# Mutational analysis of a minibinder against a Deinococcus cupin domain-containing protein

The target is a cupin domain-containing protein from Deinococcus, possibly a single domain of it.

Target sequence: MSIKTELSPVHLLELAAQASELPWQHVASHGADHRVRLSVTHGAGVWHHHPNTSETFVVLEGTLHLEFEAGPAVTLKAGDLLCVPQGVVHRSRSEERCVSLSVETLAPEVVLEPHLETHLEDNI

Starting binder sequence: DLEKEVSKFIFSPRNRKQADKLLEKAKKGEFTEIDFKMLLVVASQAENYDDKSFAKVSRLMKKVLN

Predicted structure:
């Protein structure tokens, strides 16, 4: 045998359990045209979109709320999946520790929406 | 230092521009928790992403929080 190919699984929940500081992330897999990113989070993210990729969320542990600039929030529990299309402005939020995957293009771009973070002025 | 570590990341021009704006806030002592979260999102999109560099930047950002 001149060439061996050995494939090993990535033990996602074992890796996530090793997160010592939050937020934590790890690129768990690189495909030919996509990557799989493992995240451990608690709290609210920021408003943004991705002009060059969709982002598919898969919740492994806990509950993730996806909030949208133009639409109702969606709640994902462990085992749930939601694809956020390219260009859709969103942010994530979790009340407790949440373990999730994001499936996205290899070189995703981000557009921050900082005007959506100025809520004090919006509340008056 | 935070600016030095972020300079090692390879970003698209759009992502670089956004990172540089956030780094200017850090230089001015105006870096908030929202700015921290924004820079984390940008850093997670680096072409040369690796866990060690991401964690180091996260720790450095905590030192400049106002």
């Amino acid at each position: 045998m001149s060439i061996k190919t050995e494939l090993s699984p990535v033990h996602l929940l074992e890796l996530a359990a090793q997160a010592s500081e939050l937020p934590w992330q790890h690129v768990a897999s690189h495909g030919a045209d996509h990557r799989v990113r493992l995240s451990v989070t608690h709290g609210a993210g920021v408003w943004h979109h991705h002009p060059n990729t969709s982002e598919t969320f898969v919740v492994l542990e806990g509950t993730l709320h996806l909030e949208f600039e133009a639409g109702p929030a969606v709640t994902l529990k462990a085992g749930d999946l939601l694809c956020v299309p390219q260009g859709v402005v969103h942010r994530s939020r979790s009340e407790e520790r949440c373990v999730s995957l994001s499936v996205e293009t290899l070189a995703p771009e981000v557009v921050l929406e900082p005007h959506l973070e100025t809520h004090l002025e919006d509340n008056i | 230092d935070l600016e030095k570590e972020v300079s090692k990341f390879i970003f698209s021009p759009r992502n670089r521009k956004q990172a540089d704006k956030l780094l200017e806030k850090a230089k001015k002592g105006e870096f908030t928790e929202i700015d921290f979260k924004m820079l984390l999102v940008v850093a997670s999109q680096a072409e040369n992403y690796d866990d060690k560099s991401f964690a180091k930047v996260s720790r450095l950002m905590k030192k400049v929080l106002n």

All structures and binding changes reported here are computed predictions rather than measurements.

## Mutant 1

The binder mutations are serine 12 to glycine and lysine 37 to arginine. Ser12 rests against target Glu109, while Lys37 touches target Val46 and hydrogen-bonds to the Ala44 backbone. The predicted affinity trails that of the parent sequence. Gly12 makes no stable contact, and Arg37 lies against Ala44 and Val46 without the hydrogen bond. Either mutation could be responsible.

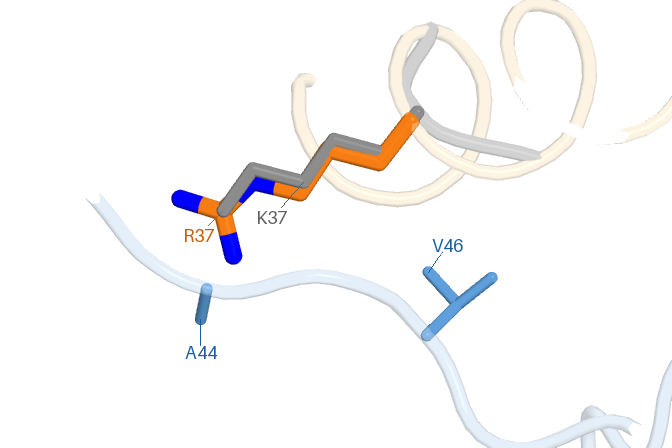
Lysine 37 to arginine near target Ala44 and Val46, with the old side chain gray, the new one orange and target residues blue. Each close-up shows one of several predicted models, with close polar atoms joined by dashes; some don't hold up in repeat predictions, and the text doesn't count them.

## Mutant 2

Serine 12 changes to lysine and arginine 14 to tryptophan. Both original residues meet target Glu109, Arg14 through a salt bridge, and Arg14 also touches Val111. This variant is predicted to bind less strongly. Trp14 retains Val111, but Lys12 touches Glu109 without replacing the salt bridge, whose loss may contribute.

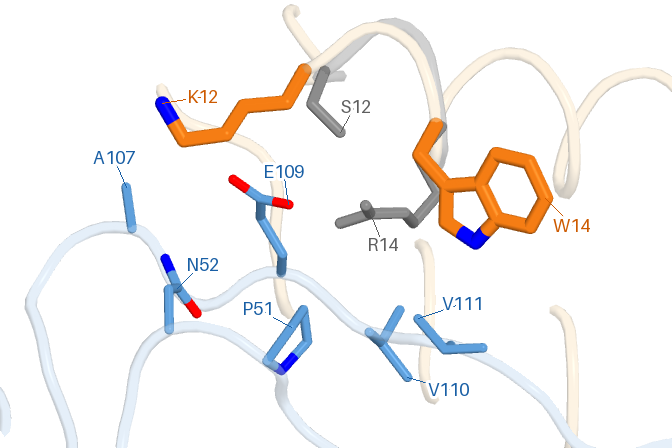
Serine 12 to lysine and arginine 14 to tryptophan near target Glu109 and Val111.

## Mutant 3

The mutations are asparagine 15 to tyrosine, leucine 40 to phenylalanine and arginine 59 to tyrosine. On the target, Asn15 bonds to the Val110 backbone, Leu40 contacts Pro23 and Arg59 grazes Glu21. Following these changes, the target is expected to be bound far worse. Tyr15 keeps its bond and Phe40 adds Gln25, but Tyr59 disengages. Binder Gln18 loses its Val110 bond, suggesting that the bulky Tyr15 disturbs its neighbors.

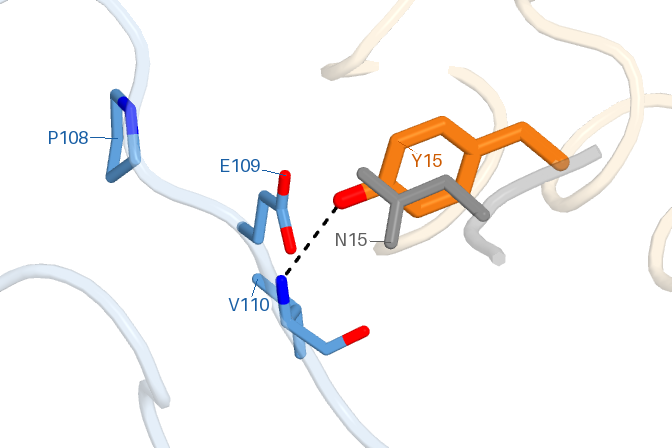
Asparagine 15 to tyrosine near target Pro108, Glu109 and Val110.

## Mutant 4

Isoleucine 34 changes to valine, valine 42 to arginine and arginine 59 to glutamate. Ile34 contacts target Glu117, Val42 sits against Val110 and Leu112, and Arg59 brushes Glu21. The mutations greatly weaken predicted binding. The complex cannot be modelled reliably, so the new contacts are unknown. Arginine plausibly suits the hydrophobic patch poorly, and Glu59 may repel Glu21.

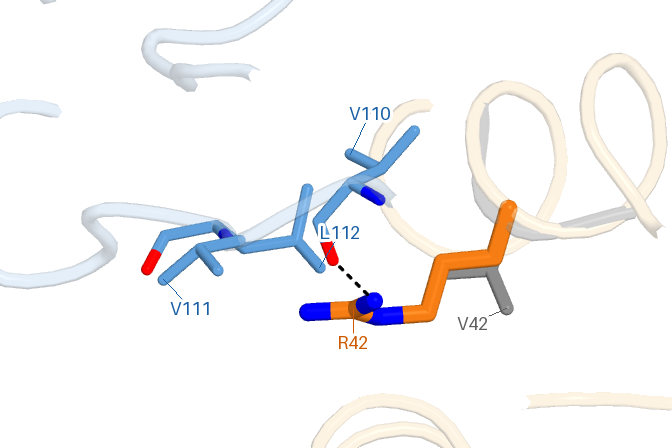
Valine 42 to arginine near target Val110, Val111 and Leu112.

## Mutant 5

The mutations are phenylalanine 54 to tyrosine and lysine 62 to arginine. Phe54 lies against target Gln25, and Lys62 forms a salt bridge with Glu21. The pair seems not to matter for predicted binding. Tyr54 preserves the ring contact, and Arg62 trades the salt bridge for a hydrogen bond to the target Leu22 backbone, apparently an even exchange.

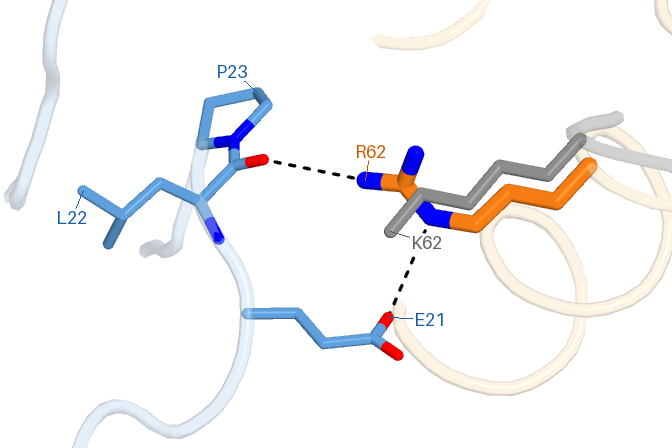
Lysine 62 to arginine near target Glu21, Leu22 and Pro23.

## Mutant 6

Three loop residues change: glutamate 47 to proline, tyrosine 49 to phenylalanine and aspartate 50 to serine. Only Tyr49 has stable contacts, touching target Gln25 and Val27 and bonding to the Gln25 backbone. The binder with these mutations is predicted to outbind the parent sequence, and replaces it.

Phe49 gives up the hydrogen bond but lies across target Gln25, His26, Val27 and Arg37. Pro47 grazes the target, Ser50 stays clear, and binder Ala46 gains a backbone bond to target Arg35. A stiffer, less acidic loop may seat better, although the three contributions cannot be separated.

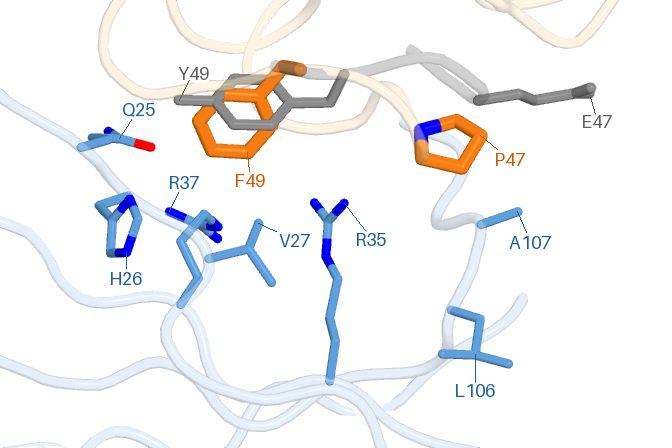
Glutamate 47 to proline and tyrosine 49 to phenylalanine near target Gln25, Val27, Arg37 and Ala107.

## Mutant 7

The mutations are phenylalanine 9 to leucine and aspartate 51 to alanine. Phe9 has no stable target contact, whereas Asp51 now rests on target Trp24 and His26. The predicted affinity about equals that of the parent sequence. Leu9 remains off the interface and Ala51 keeps both contacts, suggesting that they do not require a carboxylate.

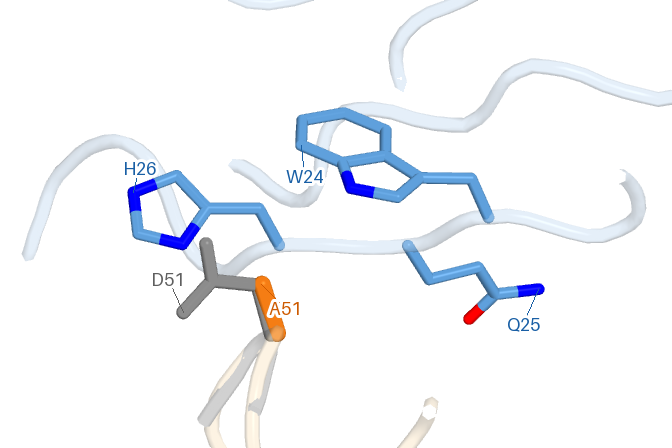
Aspartate 51 to alanine near target Trp24, Gln25 and His26.

## Mutant 8

Leucine 22 changes to threonine and proline 47 to tyrosine. Leu22 grazes target Leu112, and Pro47 lightly touches His30, Arg35, Leu106 and Ala107. The variant is expected to bind much less strongly. Thr22 disengages, Tyr47 only brushes Ala107, and the bond from binder Ala46 to target Arg35 disappears. The loop may shift, or the polar threonine may weaken the binder's own packing.

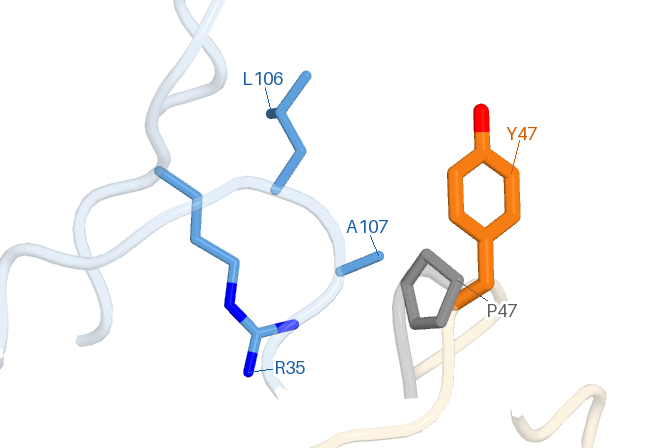
Proline 47 to tyrosine near target Arg35, Leu106 and Ala107.

## Mutant 9

The mutations are arginine 14 to valine, methionine 38 to leucine and phenylalanine 54 to aspartate. Arg14 pairs with target Glu109 and touches Pro51 and Val111; Met38 spans Val46, Leu112 and Pro114; Phe54 covers Pro23, Trp24 and Gln25. Afterward, the target is predicted to be bound far worse. Val14 only touches Glu109, Leu38 misses Pro114 and Asp54 merely skims Gln25. The losses at these separate sites probably add up.

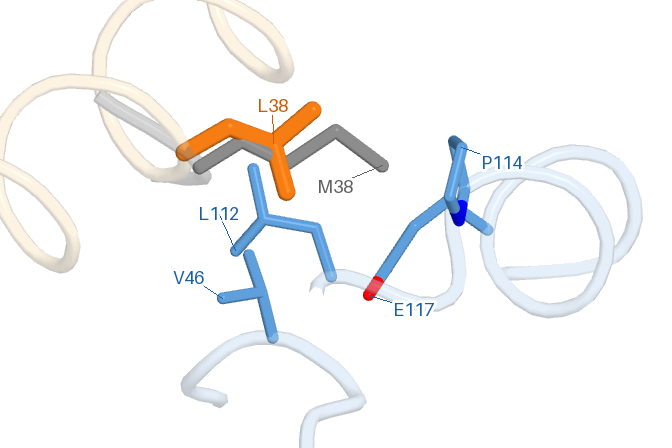
Methionine 38 to leucine near target Val46, Leu112 and Pro114.

## Mutant 10

Glutamine 18 changes to glutamate and proline 47 to alanine. Gln18 hydrogen-bonds to the backbone of target Val110 and Leu112, while Pro47 skims the surface around Ala107. The mutations weaken computed binding. Glu18 still touches Leu112 but loses both bonds, consistent with losing the amide donor, and Ala47 makes no stable contact. Neither effect is isolated.

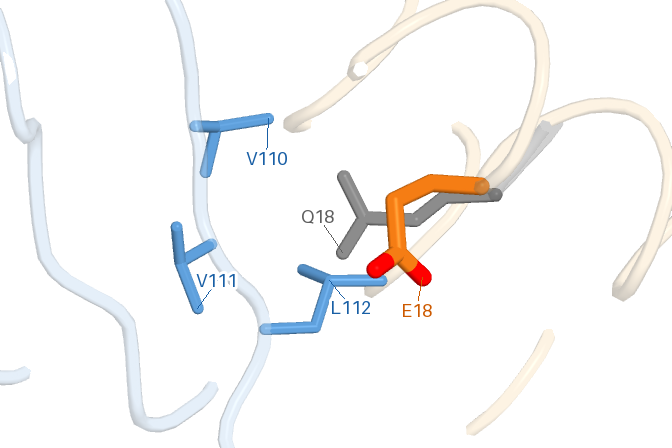
Glutamine 18 to glutamate near target Val110, Val111 and Leu112.

## Mutant 11

The mutations are asparagine 15 to threonine, glutamine 18 to glutamate and phenylalanine 49 to valine. Asn15 bonds to the target backbone at Pro108 and Val110, Gln18 does so at Val110 and Leu112, and Phe49 covers Gln25 through Val27 and Arg37. The combination appears to make little difference to predicted binding. Thr15 bonds to Val110, Glu18 bonds to Leu112 and Val49 makes only glancing contact. New hydrophobic contacts from binder Val41 and Val42 may compensate, but the tolerance is not fully explained.

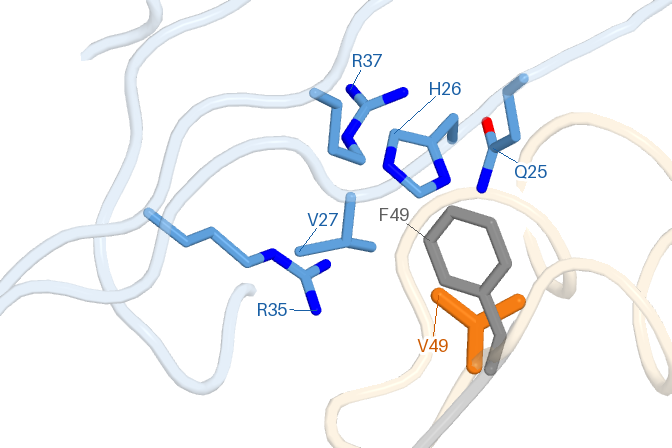
Phenylalanine 49 to valine near target Gln25, Val27 and Arg35.

## Mutant 12

Glutamine 45 changes to alanine, proline 47 to glutamine and aspartate 51 to asparagine. On the target, Gln45 contacts Pro108 and Val110, Pro47 grazes Ala107 and its surroundings, and Asp51 contacts Trp24 and His26. This binder is expected to roughly match the parent sequence. Ala45 keeps Pro108, Gln47 settles against Ala107, and Asn51 retains Trp24 while bonding to the Gln25 backbone. Gains may balance losses, and proline is evidently not essential.

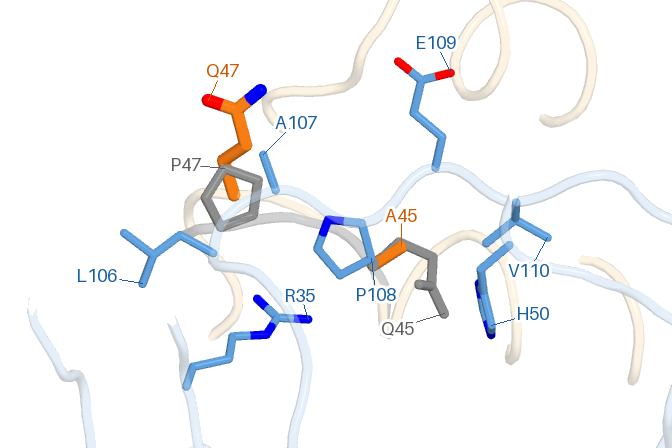
Glutamine 45 to alanine and proline 47 to glutamine near target Ala107, Pro108 and Val110.

## Mutant 13

The mutations are valine 41 to leucine, glutamine 45 to phenylalanine and aspartate 51 to alanine. Val41 contacts target His48, Gln45 contacts Pro108 and Val110, and Asp51 contacts Trp24 and His26. The predicted affinity falls below that of the parent sequence. Leu41 adds target Val46 and Val110, Phe45 reaches Arg37, His50 and Glu104, and Ala51 keeps the existing contacts. Binder Phe49 loses target Arg37, so the added bulk may crowd the interface.

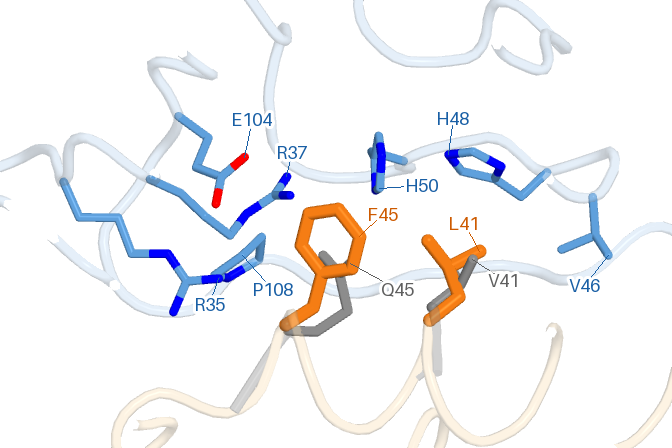
Valine 41 to leucine and glutamine 45 to phenylalanine near target His48, His50 and Glu104.

## Mutant 14

Leucine 22 changes to alanine, alanine 46 to serine and arginine 59 to lysine. Leu22 brushes target Leu112, the Ala46 backbone bonds to Arg35, and Arg59 now rests against Glu21. The variant is predicted to bind far less strongly. Ala22 and Lys59 make no stable contact, and Ser46 loses the backbone bond. Shortening Leu22 may also loosen the binder's fold.

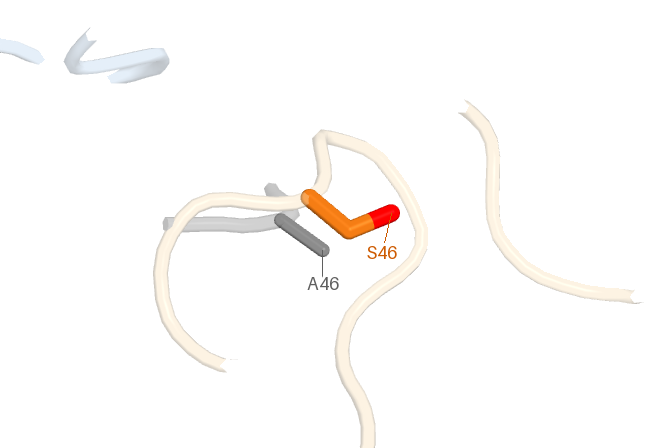
Alanine 46 to serine, with no target residue near enough to be drawn.

## Mutant 15

The mutations are leucine 22 to methionine and lysine 37 to arginine. Leu22 grazes target Leu112, while Lys37 contacts Ala44 and Val46 and bonds to the Ala44 backbone. With these changes, the target is expected to be bound less well. Met22 still grazes Leu112, and Arg37 again lacks the hydrogen bond. Both Arg37 mutants fare worse, hinting at a poor fit, although each carries a second mutation.

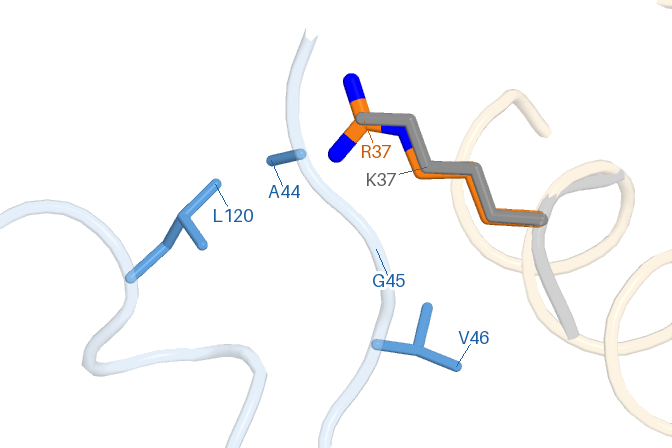
Lysine 37 to arginine near target Ala44, Gly45 and Val46.

## Mutant 16

Glutamine 18 changes to glutamate and methionine 38 to lysine. Gln18 bonds to the backbone of target Val110 and Leu112, and Met38 lies across Val46, Leu112 and Pro114. The pair sharply weakens predicted binding. Glu18 loses its bonds, and Lys38 misses Pro114 while bringing a charge to a hydrophobic patch. Because Glu18 is tolerated in mutant 11, Lys38 is the likelier main cause.

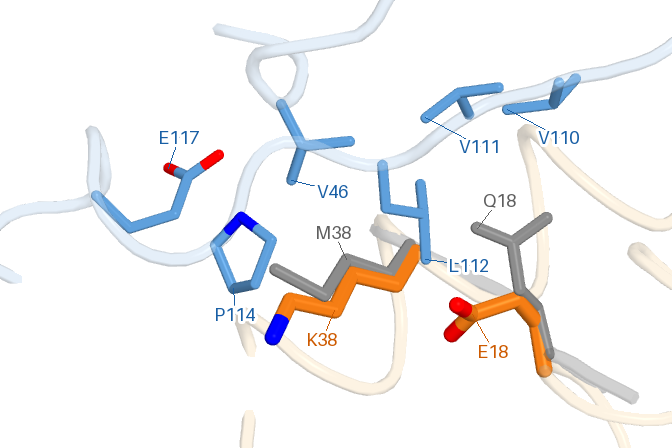
Glutamine 18 to glutamate and methionine 38 to lysine near target Val46, Val110, Leu112 and Pro114.

## Mutant 17

The mutations are lysine 37 to glutamate, serine 44 to leucine and alanine 46 to lysine. Lys37 engages target Ala44 and Val46, Ser44 touches target Arg37, and both Ser44 and Ala46 bond to Arg35 through their backbones. The set seems to leave predicted binding about unchanged. Glu37 keeps only Val46, and binder Arg14 loses its salt bridge. Both backbone bonds survive, however, and Leu44 adds target Gln25, which may offset the losses.

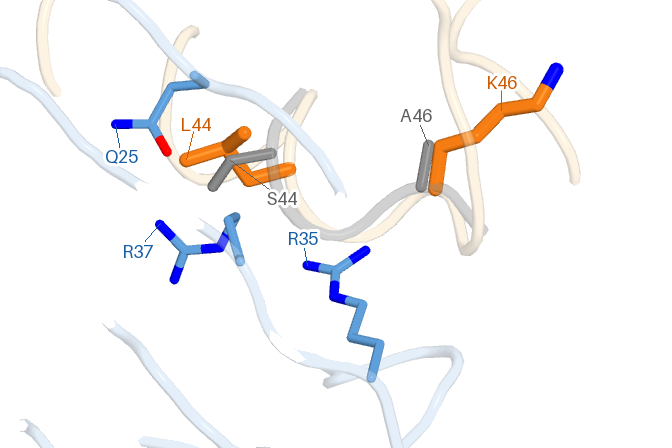
Serine 44 to leucine and alanine 46 to lysine near target Gln25, Arg35 and Arg37.

## Mutant 18

Methionine 38 changes to glutamine and valine 41 to phenylalanine. Met38 contacts target Val46, Leu112 and Pro114, and Val41 contacts His48. This binder is predicted to underperform the parent sequence. Gln38 misses Pro114, like the other replacements for Met38. Phe41 adds target Val46, His50 and Val110, but binder Lys37 loses its packing there against Ala44 and Val46, again suggesting crowding.

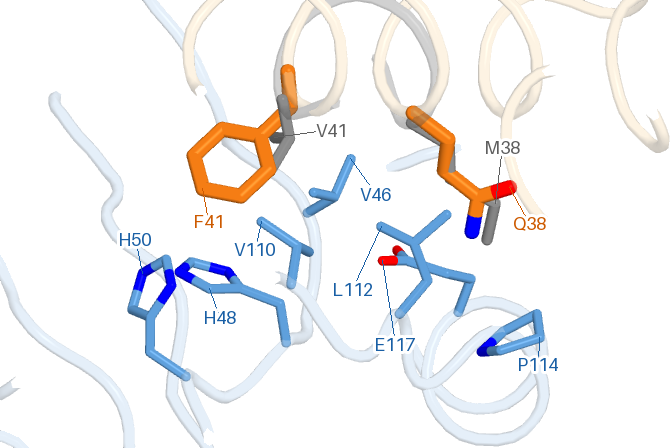
Methionine 38 to glutamine and valine 41 to phenylalanine near target Val46, His48 and Leu112.

## Mutant 19

The mutations are aspartate 51 to alanine and valine 64 to alanine. Asp51 rests on target Trp24 and His26, while Val64 has no stable target contact. The predicted affinity exceeds that of the parent sequence, and both mutations are retained. Ala64 stays off the interface. Ala51 keeps both contacts and adds a backbone bond to His26, and binder Phe49 forms a main-chain hydrogen bond with target Val27. The loop may lie closer to this strand, but Ala51 gives no gain in mutants 7 and 13, so it cannot take sole credit.

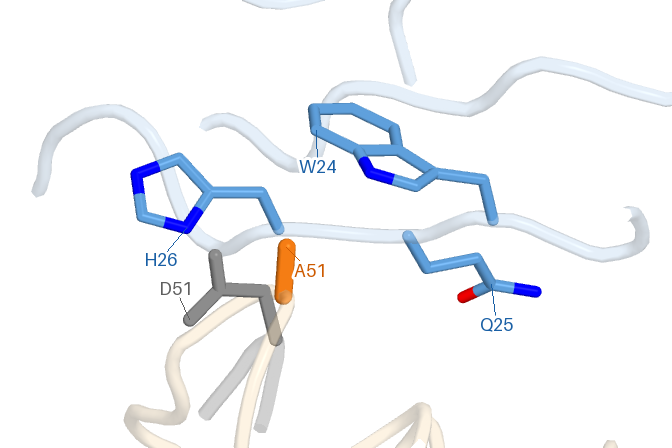
Aspartate 51 to alanine beside target Trp24, Gln25 and His26.

## Final design and target preferences

Mutant 19 is the best design, with a confidently modelled interface and far better predicted binding than the starting binder. It carries Pro47, Phe49, Ser50, Ala51 and Ala64.

Final binder sequence: DLEKEVSKFIFSPRNRKQADKLLEKAKKGEFTEIDFKMLLVVASQAPNFSAKSFAKVSRLMKKALN

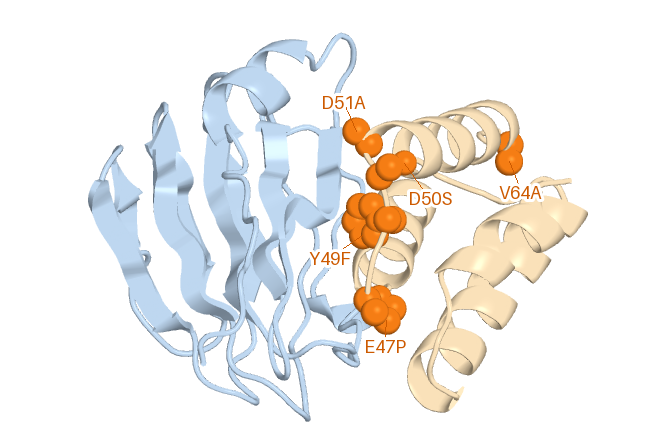
The final complex, with the target pale blue, the binder pale orange and side chains that differ from the start as orange spheres.

Although every mutant combines several changes, the predictions favor a consistent pattern. The hydrophobic surface around target Val46, His48, Val110, Leu112 and Pro114 suits binder Met38 flanked by compact Val41 and Val42. Hydrogen-bond donors at binder 15 and 18 suit the exposed backbone from target Pro108 to Leu112, and binder Arg14 and Arg59 complement target Glu109 and Glu21.

Along target Trp24 to Val27 and at Arg35, the models favor backbone hydrogen bonds from binder positions 44, 46, 49 and 51. These accompany a less acidic loop, a hydrophobic residue at 49, a small one at 51 and an aromatic ring at 54.

The predictions disfavor replacing binder Leu22, Met38 or Arg59, placing arginine at 37 or 42, and adding bulk at 15, 41 or 45. On this target, a larger side chain that touches more residues does not reliably improve predicted binding.